# Side-chain replacements in a minibinder against a LysR family regulator

The starting design is an 89-residue minibinder that lays its strands and nearby loops against a LysR family transcriptional regulator from Faecalitalea cylindroides. The target sequence may represent a single domain.

Target: MDIDRCKALIYAIDTGSLFAAAGKLNITTSGISKMMSTFEHEIGFELLYRNRGGVIPTKKCLDILPSIRQLVEQNEMCDKLVETISEQPQGRIKIGCAHHAYLSW

Starting design: EIEVPNSLKHSPEAFKKGLRLKRRLIDSGQAKLKVLAYSKKDKGEFKPKTIELTPDIELYGADYISKNTLRFILEDKDDNVYRADVKLN

Predicted starting complex, target first:
């Protein structure tokens, strides 16, 4: 399951618009539409009712969506930890909320 | 920044809240919702309209889009799907 397609799905649902989601991802509206069609083809069912007027998730999409959100969240936590480590000249981490950000994976 | 806001989206808690809010709106007579409507049979464009919630219109999903707003996903018996943003107050 491709993380970029998972992110695109979440943005489309949260904004309610492929156009808005494409803007958040710096890709074209046709590009995100193709990503969604490819995603749907690979998993074997439709995820979104979509056209120029908006986006509504299907029932099957809602069944899988919590797992997709969790997957993307874990990926983002990994990305942030990598960024934090790369910004440490001395190998120490300073995190504004909790010392456990990189330990919660 | 390390808040886990998305793990609660589409949660059983949000769905239960949506069911209670739907019932409250119907019972209080405040059941008119502005929606985006989509016909699965016609696969037409999304159309803004106002619908009246009834017990026959099923809530299939509810999610917080802000602390004070739930997004409803609804379906009626005629294969119409609706999206509505409903204030919690």
């Amino acid at each position: 399951m491709d993380i970029d397609r998972c992110k695109a799905l979440i943005y489309a649902i949260d904004t309610g618009s492929l156009f808005a989601a494409a803007g958040k991802l710096n890709i074209t509206t046709s590009g995100i539409s193709k990503m969604m069609s490819t995603f749907e083809h690979e998993i074997g069912f439709e995820l979104l009712y979509r056209n120029r007027g908006g986006v509504i998730p299907t029932k099957k999409c809602l069944d899988i969506l919590p797992s997709i959100r969790q997957l993307v969240e874990q990926n983002e936590m990994c990305d942030k930890l990598v960024e934090t480590i790369s910004e440490q000249p001395q190998g120490r981490i300073k995190i504004g909320c909790a010392h456990h950000a990189y330990l919660s994976w | 920044e390390i808040e886990v806001p998305n793990s609660l989206k589409h949660s059983p808690e949000a769905f239960k809240k949506g069911l209670r809010l739907k019932r409250r709106l119907i019972d209080s007579g405040q059941a008119k919702l502005k929606v985006l409507a989509y016909s699965k049979k016609d696969k037409g464009e999304f159309k803004p309209k106002t619908i009246e919630l009834t017990p026959d219109i099923e809530l299939y999903g509810a999610d917080y889009i802000s602390k004070n707003t739930l997004r409803f996903i609804l379906e009626d018996k005629d294969d119409n799907v609706y999206r509505a943003d409903v204030k919690l107050n």

Binder F46 lies along target Y49 to I56, a stretch of strand and loop also contacted by binder Y38, I73 and V81. Binder R83 hydrogen-bonds to the target backbone, while binder Y60 and E75 engage target K59.

All structures and effects on binding described here are predicted by computation, and none is measured. Each step modifies the current lead, the best design so far, and is compared with it.

## Step 1: I73N

I73N gives a much higher predicted affinity and becomes the current lead. On binder strand 5, isoleucine contacts target I56, P57 and L62; asparagine retains P57 and L62. A polar group may suit this site, although the contacts alone do not explain so large a gain.

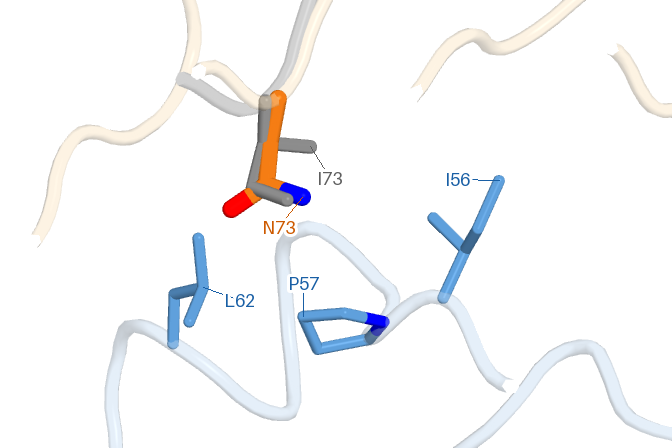
I73N, with the old side chain in gray, the new one in orange, and target I56, P57 and L62 in blue. Dashes in these pictures mark polar contacts in a single prediction; a bond that most other predictions lack is treated as absent in the text.

## Step 2: E45R/R83M

E45R/R83M is disfavored by the calculation. Position 45, on binder strand 2, only grazes the target with either side chain. On strand 6, methionine preserves the contact with target I56 but loses arginine's hydrogen bonds to the backbone of target G16 and V55. That loss is a plausible cause, though the salt bridge from binder E75 to target K59 also disappears.

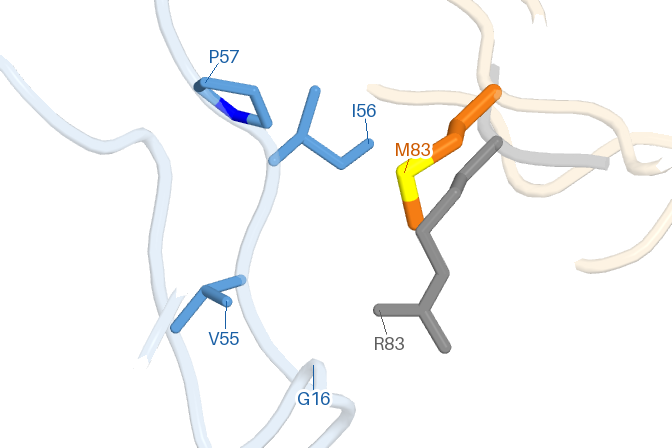
R83M beside target G16, V55, I56 and P57.

## Step 3: N73I/R83V

N73I/R83V is predicted to weaken binding greatly. The restored isoleucine touches target P57 but not L62, and valine meets target I56 without arginine's hydrogen bonds. Binder F46 also loses some packing. The pair undoes a favored replacement and removes a polar anchor, so both probably contribute.

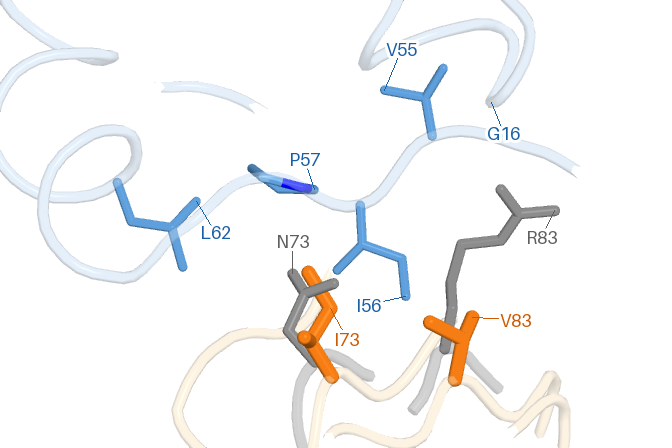
N73I/R83V with target G16, V55, I56, P57 and L62.

## Step 4: F46R

The predicted effect of F46R is strongly negative. Phenylalanine extends from a binder loop across target Y49 to N51 and G53 to I56. The arginine variant cannot be placed reliably on the target, so its contacts are unknown. A flexible, charged side chain may substitute poorly for a ring resting on backbone and nonpolar surface.

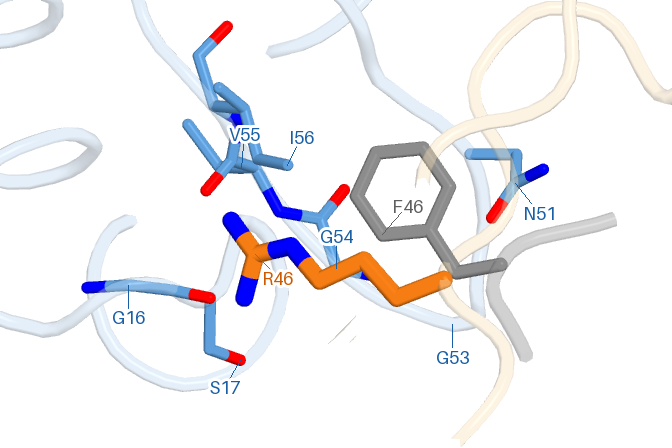
F46R superimposed on the earlier design's pose, with target G16, S17, N51 and G53 to I56.

## Step 5: F46K/E75D

F46K/E75D is expected to be a much weaker binder. It exchanges the same ring for another cation and shortens the strand 5 acid that pairs with target K59. Again, no dependable binding geometry emerges. Step 4 suggests that charge at position 46 is costly, but the effect of E75D cannot be separated.

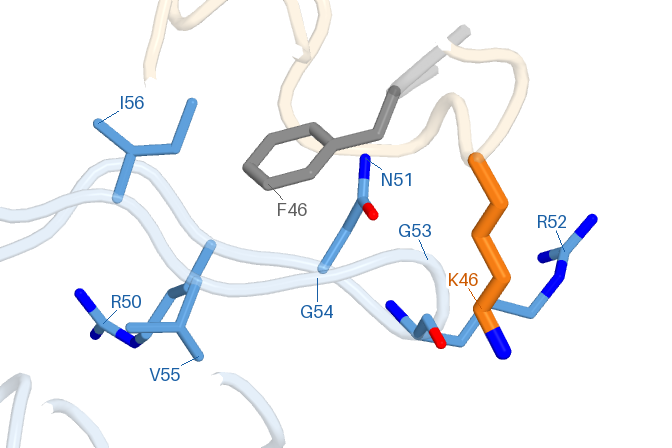
F46K overlaid on the earlier design's pose, with target R50 to I56.

## Step 6: R83Q

Predicted affinity is lower with R83Q. Glutamine still rests against target I56, but the hydrogen bonds to target G16 and V55 vanish, and binder N73 leaves target P57. Polarity alone seems insufficient: reaching these backbone carbonyls probably takes arginine's length and branched donor group.

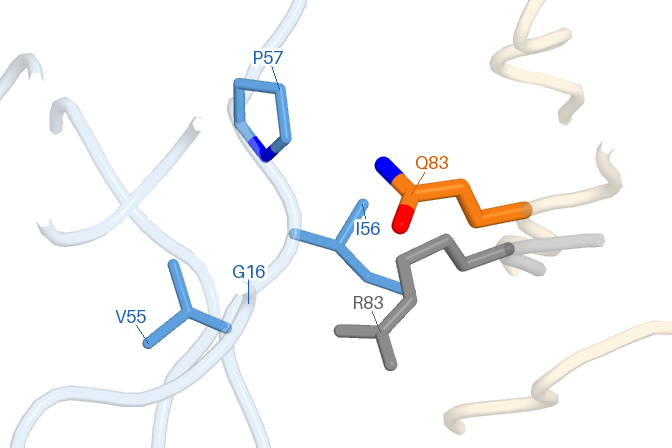
R83Q near target G16, V55, I56 and P57.

## Step 7: V81I

The calculation disfavors V81I. Both side chains project from binder strand 6 onto target Y49 and I56, so the contacts offer no clear explanation. The site may have little room for an extra carbon.

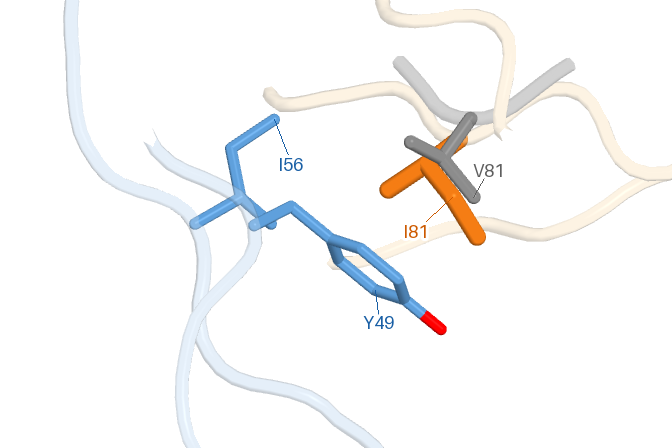
V81I against target Y49 and I56.

## Step 8: L36N

L36N is predicted to weaken binding. On binder strand 1, leucine brushes target G53, G54 and I56, whereas asparagine skims only I56. Binder F46 also loses contact with target R50, suggesting that leucine supports the neighboring nonpolar packing.

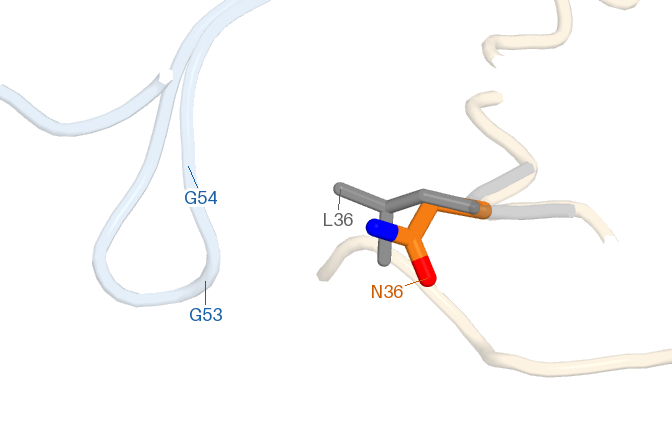
L36N alongside target G53 and G54.

## Step 9: K9R/N73Y

K9R/N73Y has a positive predicted effect, and both replacements enter the current lead. In a binder loop, R9 keeps lysine's salt bridge to target D14 and its contact with the like-charged target R69. Y73, like asparagine, lies against target P57 and L62, and binder R71 gains a hydrogen bond to the backbone of target I13. Aromatic rings often pack well on proline, but neither replacement can be credited alone.

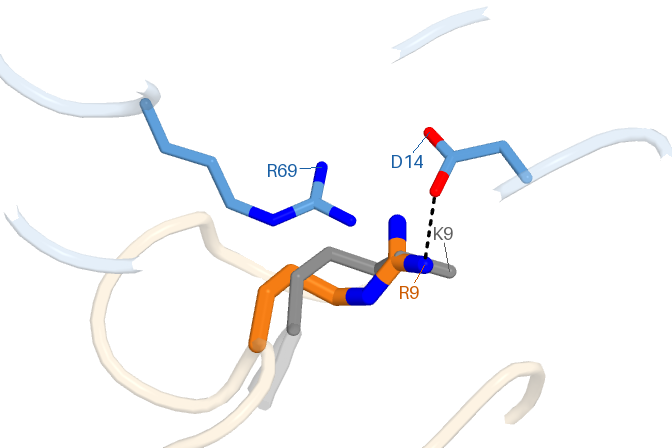
K9R with target D14 and R69.

## Step 10: V81I

Repeated in the new lead, V81I again lowers predicted affinity. Contacts with target Y49 and I56 persist. Elsewhere, binder R71 loses its hydrogen bond to target I13, while binder N6 and Y73 gain contacts with target R69 and I56, respectively. The repeated outcome supports a preference for the smaller valine.

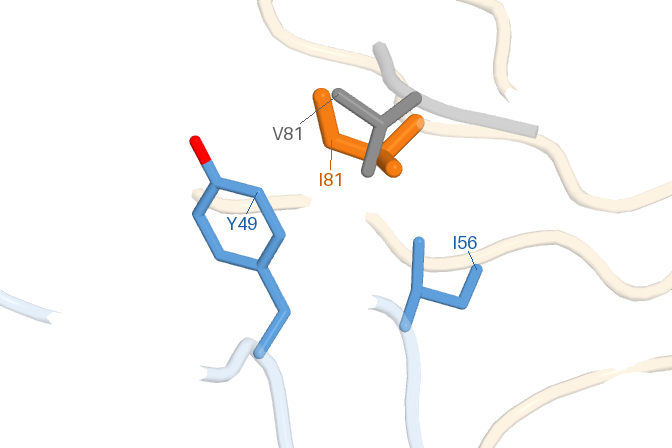
V81I next to target Y49 and I56.

## Step 11: S11E/F46I

S11E/F46I is favored by the calculation and becomes the current lead. Position 11, in binder helix 1, has no persistent target contact before or after. I46 gives up the ring's broad packing and only grazes target N51.

The binder repositions, bringing its L36 against target N51, G53 and G54, while its R9 loses both the salt bridge to target D14 and the proximity to target R69. The new arrangement may compensate for the missing ring, although each replacement's share is unresolved.

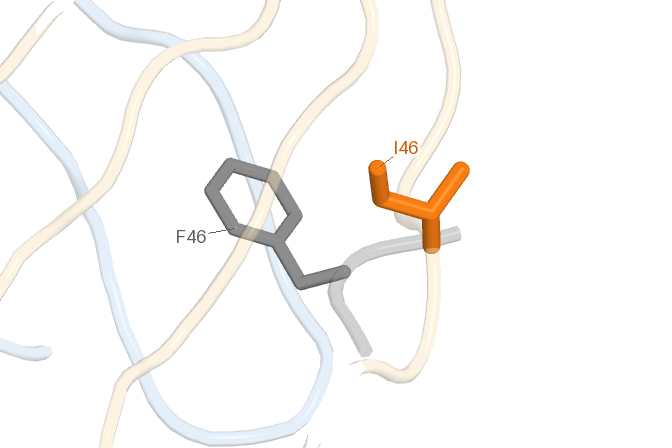
F46I, with the old binder superimposed on the new pose and no target residue near enough to be drawn.

## Step 12: Y38D

Predicted affinity is far lower with Y38D. On binder strand 1, aspartate keeps tyrosine's contact with target Y49 and adds a hydrogen bond to target N51, and binder E75 gains a salt bridge to target K59. However, binder E45 loses contacts with target N51 and R52. The new polar bonds apparently cannot offset that disruption and the loss of aromatic surface.

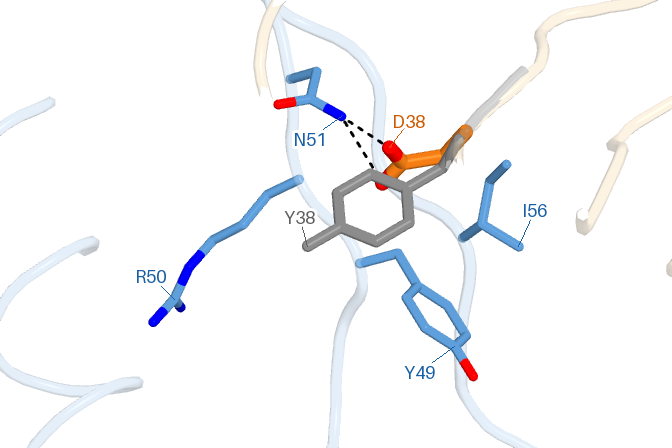
Y38D among target Y49, R50, N51 and I56.

## Step 13: E58Q

E58Q has a negative predicted effect. Glutamate on binder strand 4 forms a salt bridge with target K59; the similarly sized but neutral glutamine finds no lasting partner. The binder shifts, drawing its L36 off the target and its G44 and I46 toward target N51. The charge pair may therefore help hold the lead's orientation.

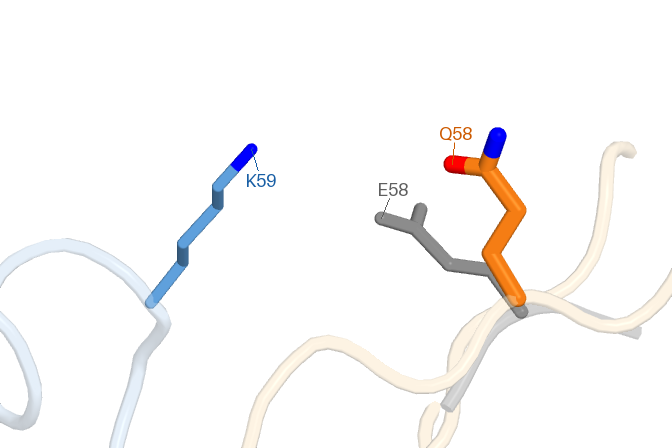
E58Q and target K59.

## Step 14: E58D/V81Q

E58D/V81Q is strongly disfavored by the calculation. Aspartate keeps the charge but loses the bridge to target K59, perhaps because it is too short. Polar Q81 retains target Y49 but loses the nonpolar target I56. The binder moves much as in step 13, and either replacement could contribute to the decline.

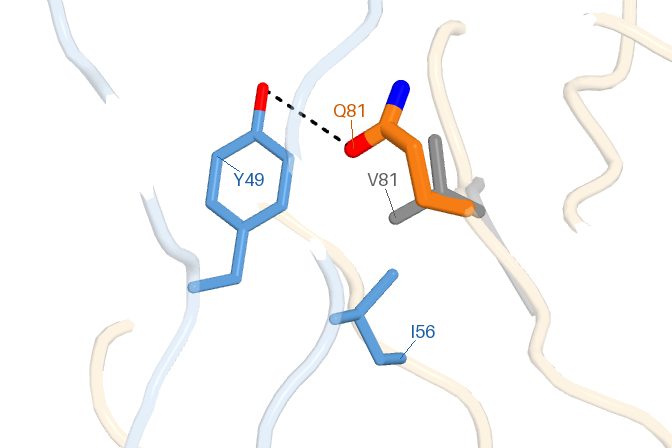
V81Q with target Y49 and I56.

## Step 15: L36F/R71G

L36F/R71G is expected to be a weaker binder. F36 keeps target G53 and G54 but trades N51 for I56. On binder strand 5, glycine removes arginine's light contacts with target I13, T15 and G16. The binder resettles, breaking the backbone hydrogen bond between its A37 and target N51. Added bulk at 36, a more flexible strand at 71, or both may be responsible.

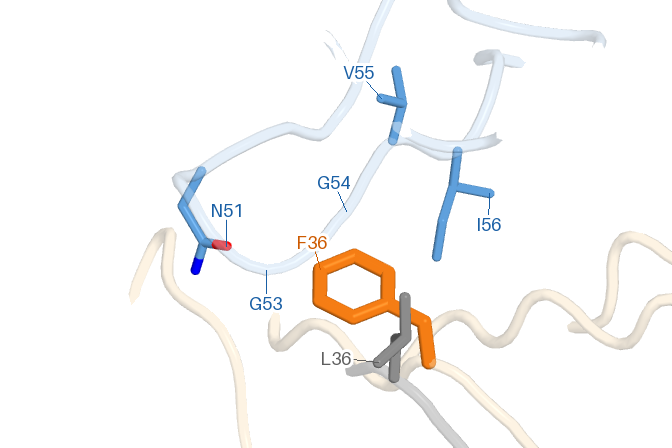
L36F beside target N51 and G53 to I56.

## Step 16: E58K

E58K is predicted to weaken binding. Charge reversal removes the salt bridge to target K59, and lysine makes no sustained contact of its own. Binder L36 again leaves the target as the pose changes. The resemblance to E58Q suggests that losing the attraction is enough to explain the result.

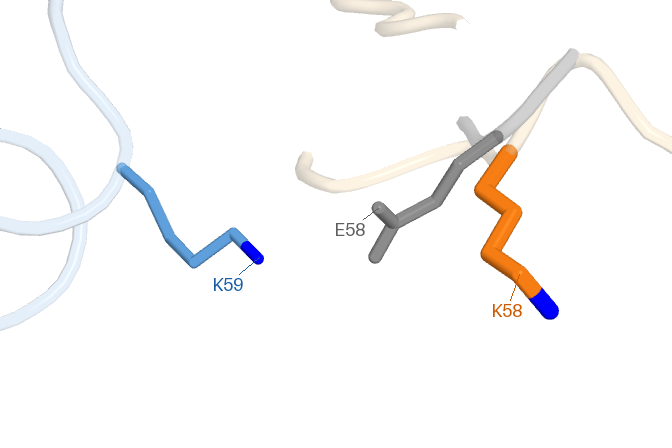
E58K and target K59.

## The resulting design: K9R/S11E/F46I/I73Y

The best design overall is the lead from step 11, with much higher predicted affinity than the start and a confidently modelled interface.

Final design: EIEVPNSLRHEPEAFKKGLRLKRRLIDSGQAKLKVLAYSKKDKGEIKPKTIELTPDIELYGADYISKNTLRFYLEDKDDNVYRADVKLN

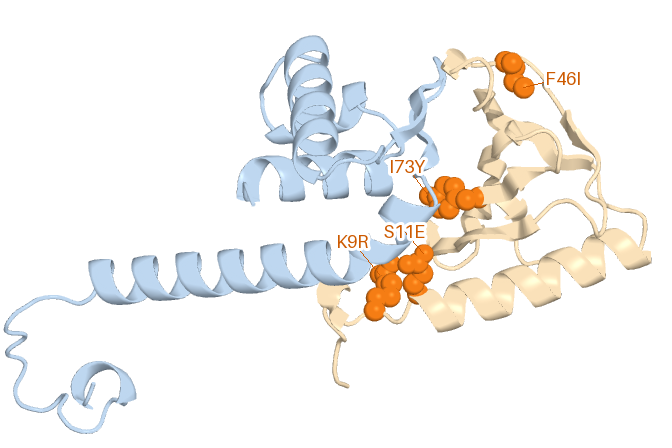
The final complex, with the target in pale blue, the binder in pale orange, and side chains that differ from the start as orange spheres.

The predictions favor a binder that covers target Y49 to I56 with fitted nonpolar and aromatic side chains: leucine at 36, tyrosine at 38 and valine at 81. Against target P57 and L62, they prefer asparagine to isoleucine at binder position 73, and favor tyrosine further when it accompanies K9R. Around this packing, they favor polar groups with sufficient reach: binder R83 to the backbone of target G16 and V55, and binder E58 to target K59. Binder E45 also pairs with target R52, and binder Y60 hydrogen-bonds to the backbone of target P57.

The predictions argue against positive charge at binder position 46, although isoleucine is accepted there alongside S11E. They also favor avoiding shorter neutral residues at 83, larger ones at 81, asparagine at 36, aspartate at 38, and loss of the glutamate at 58.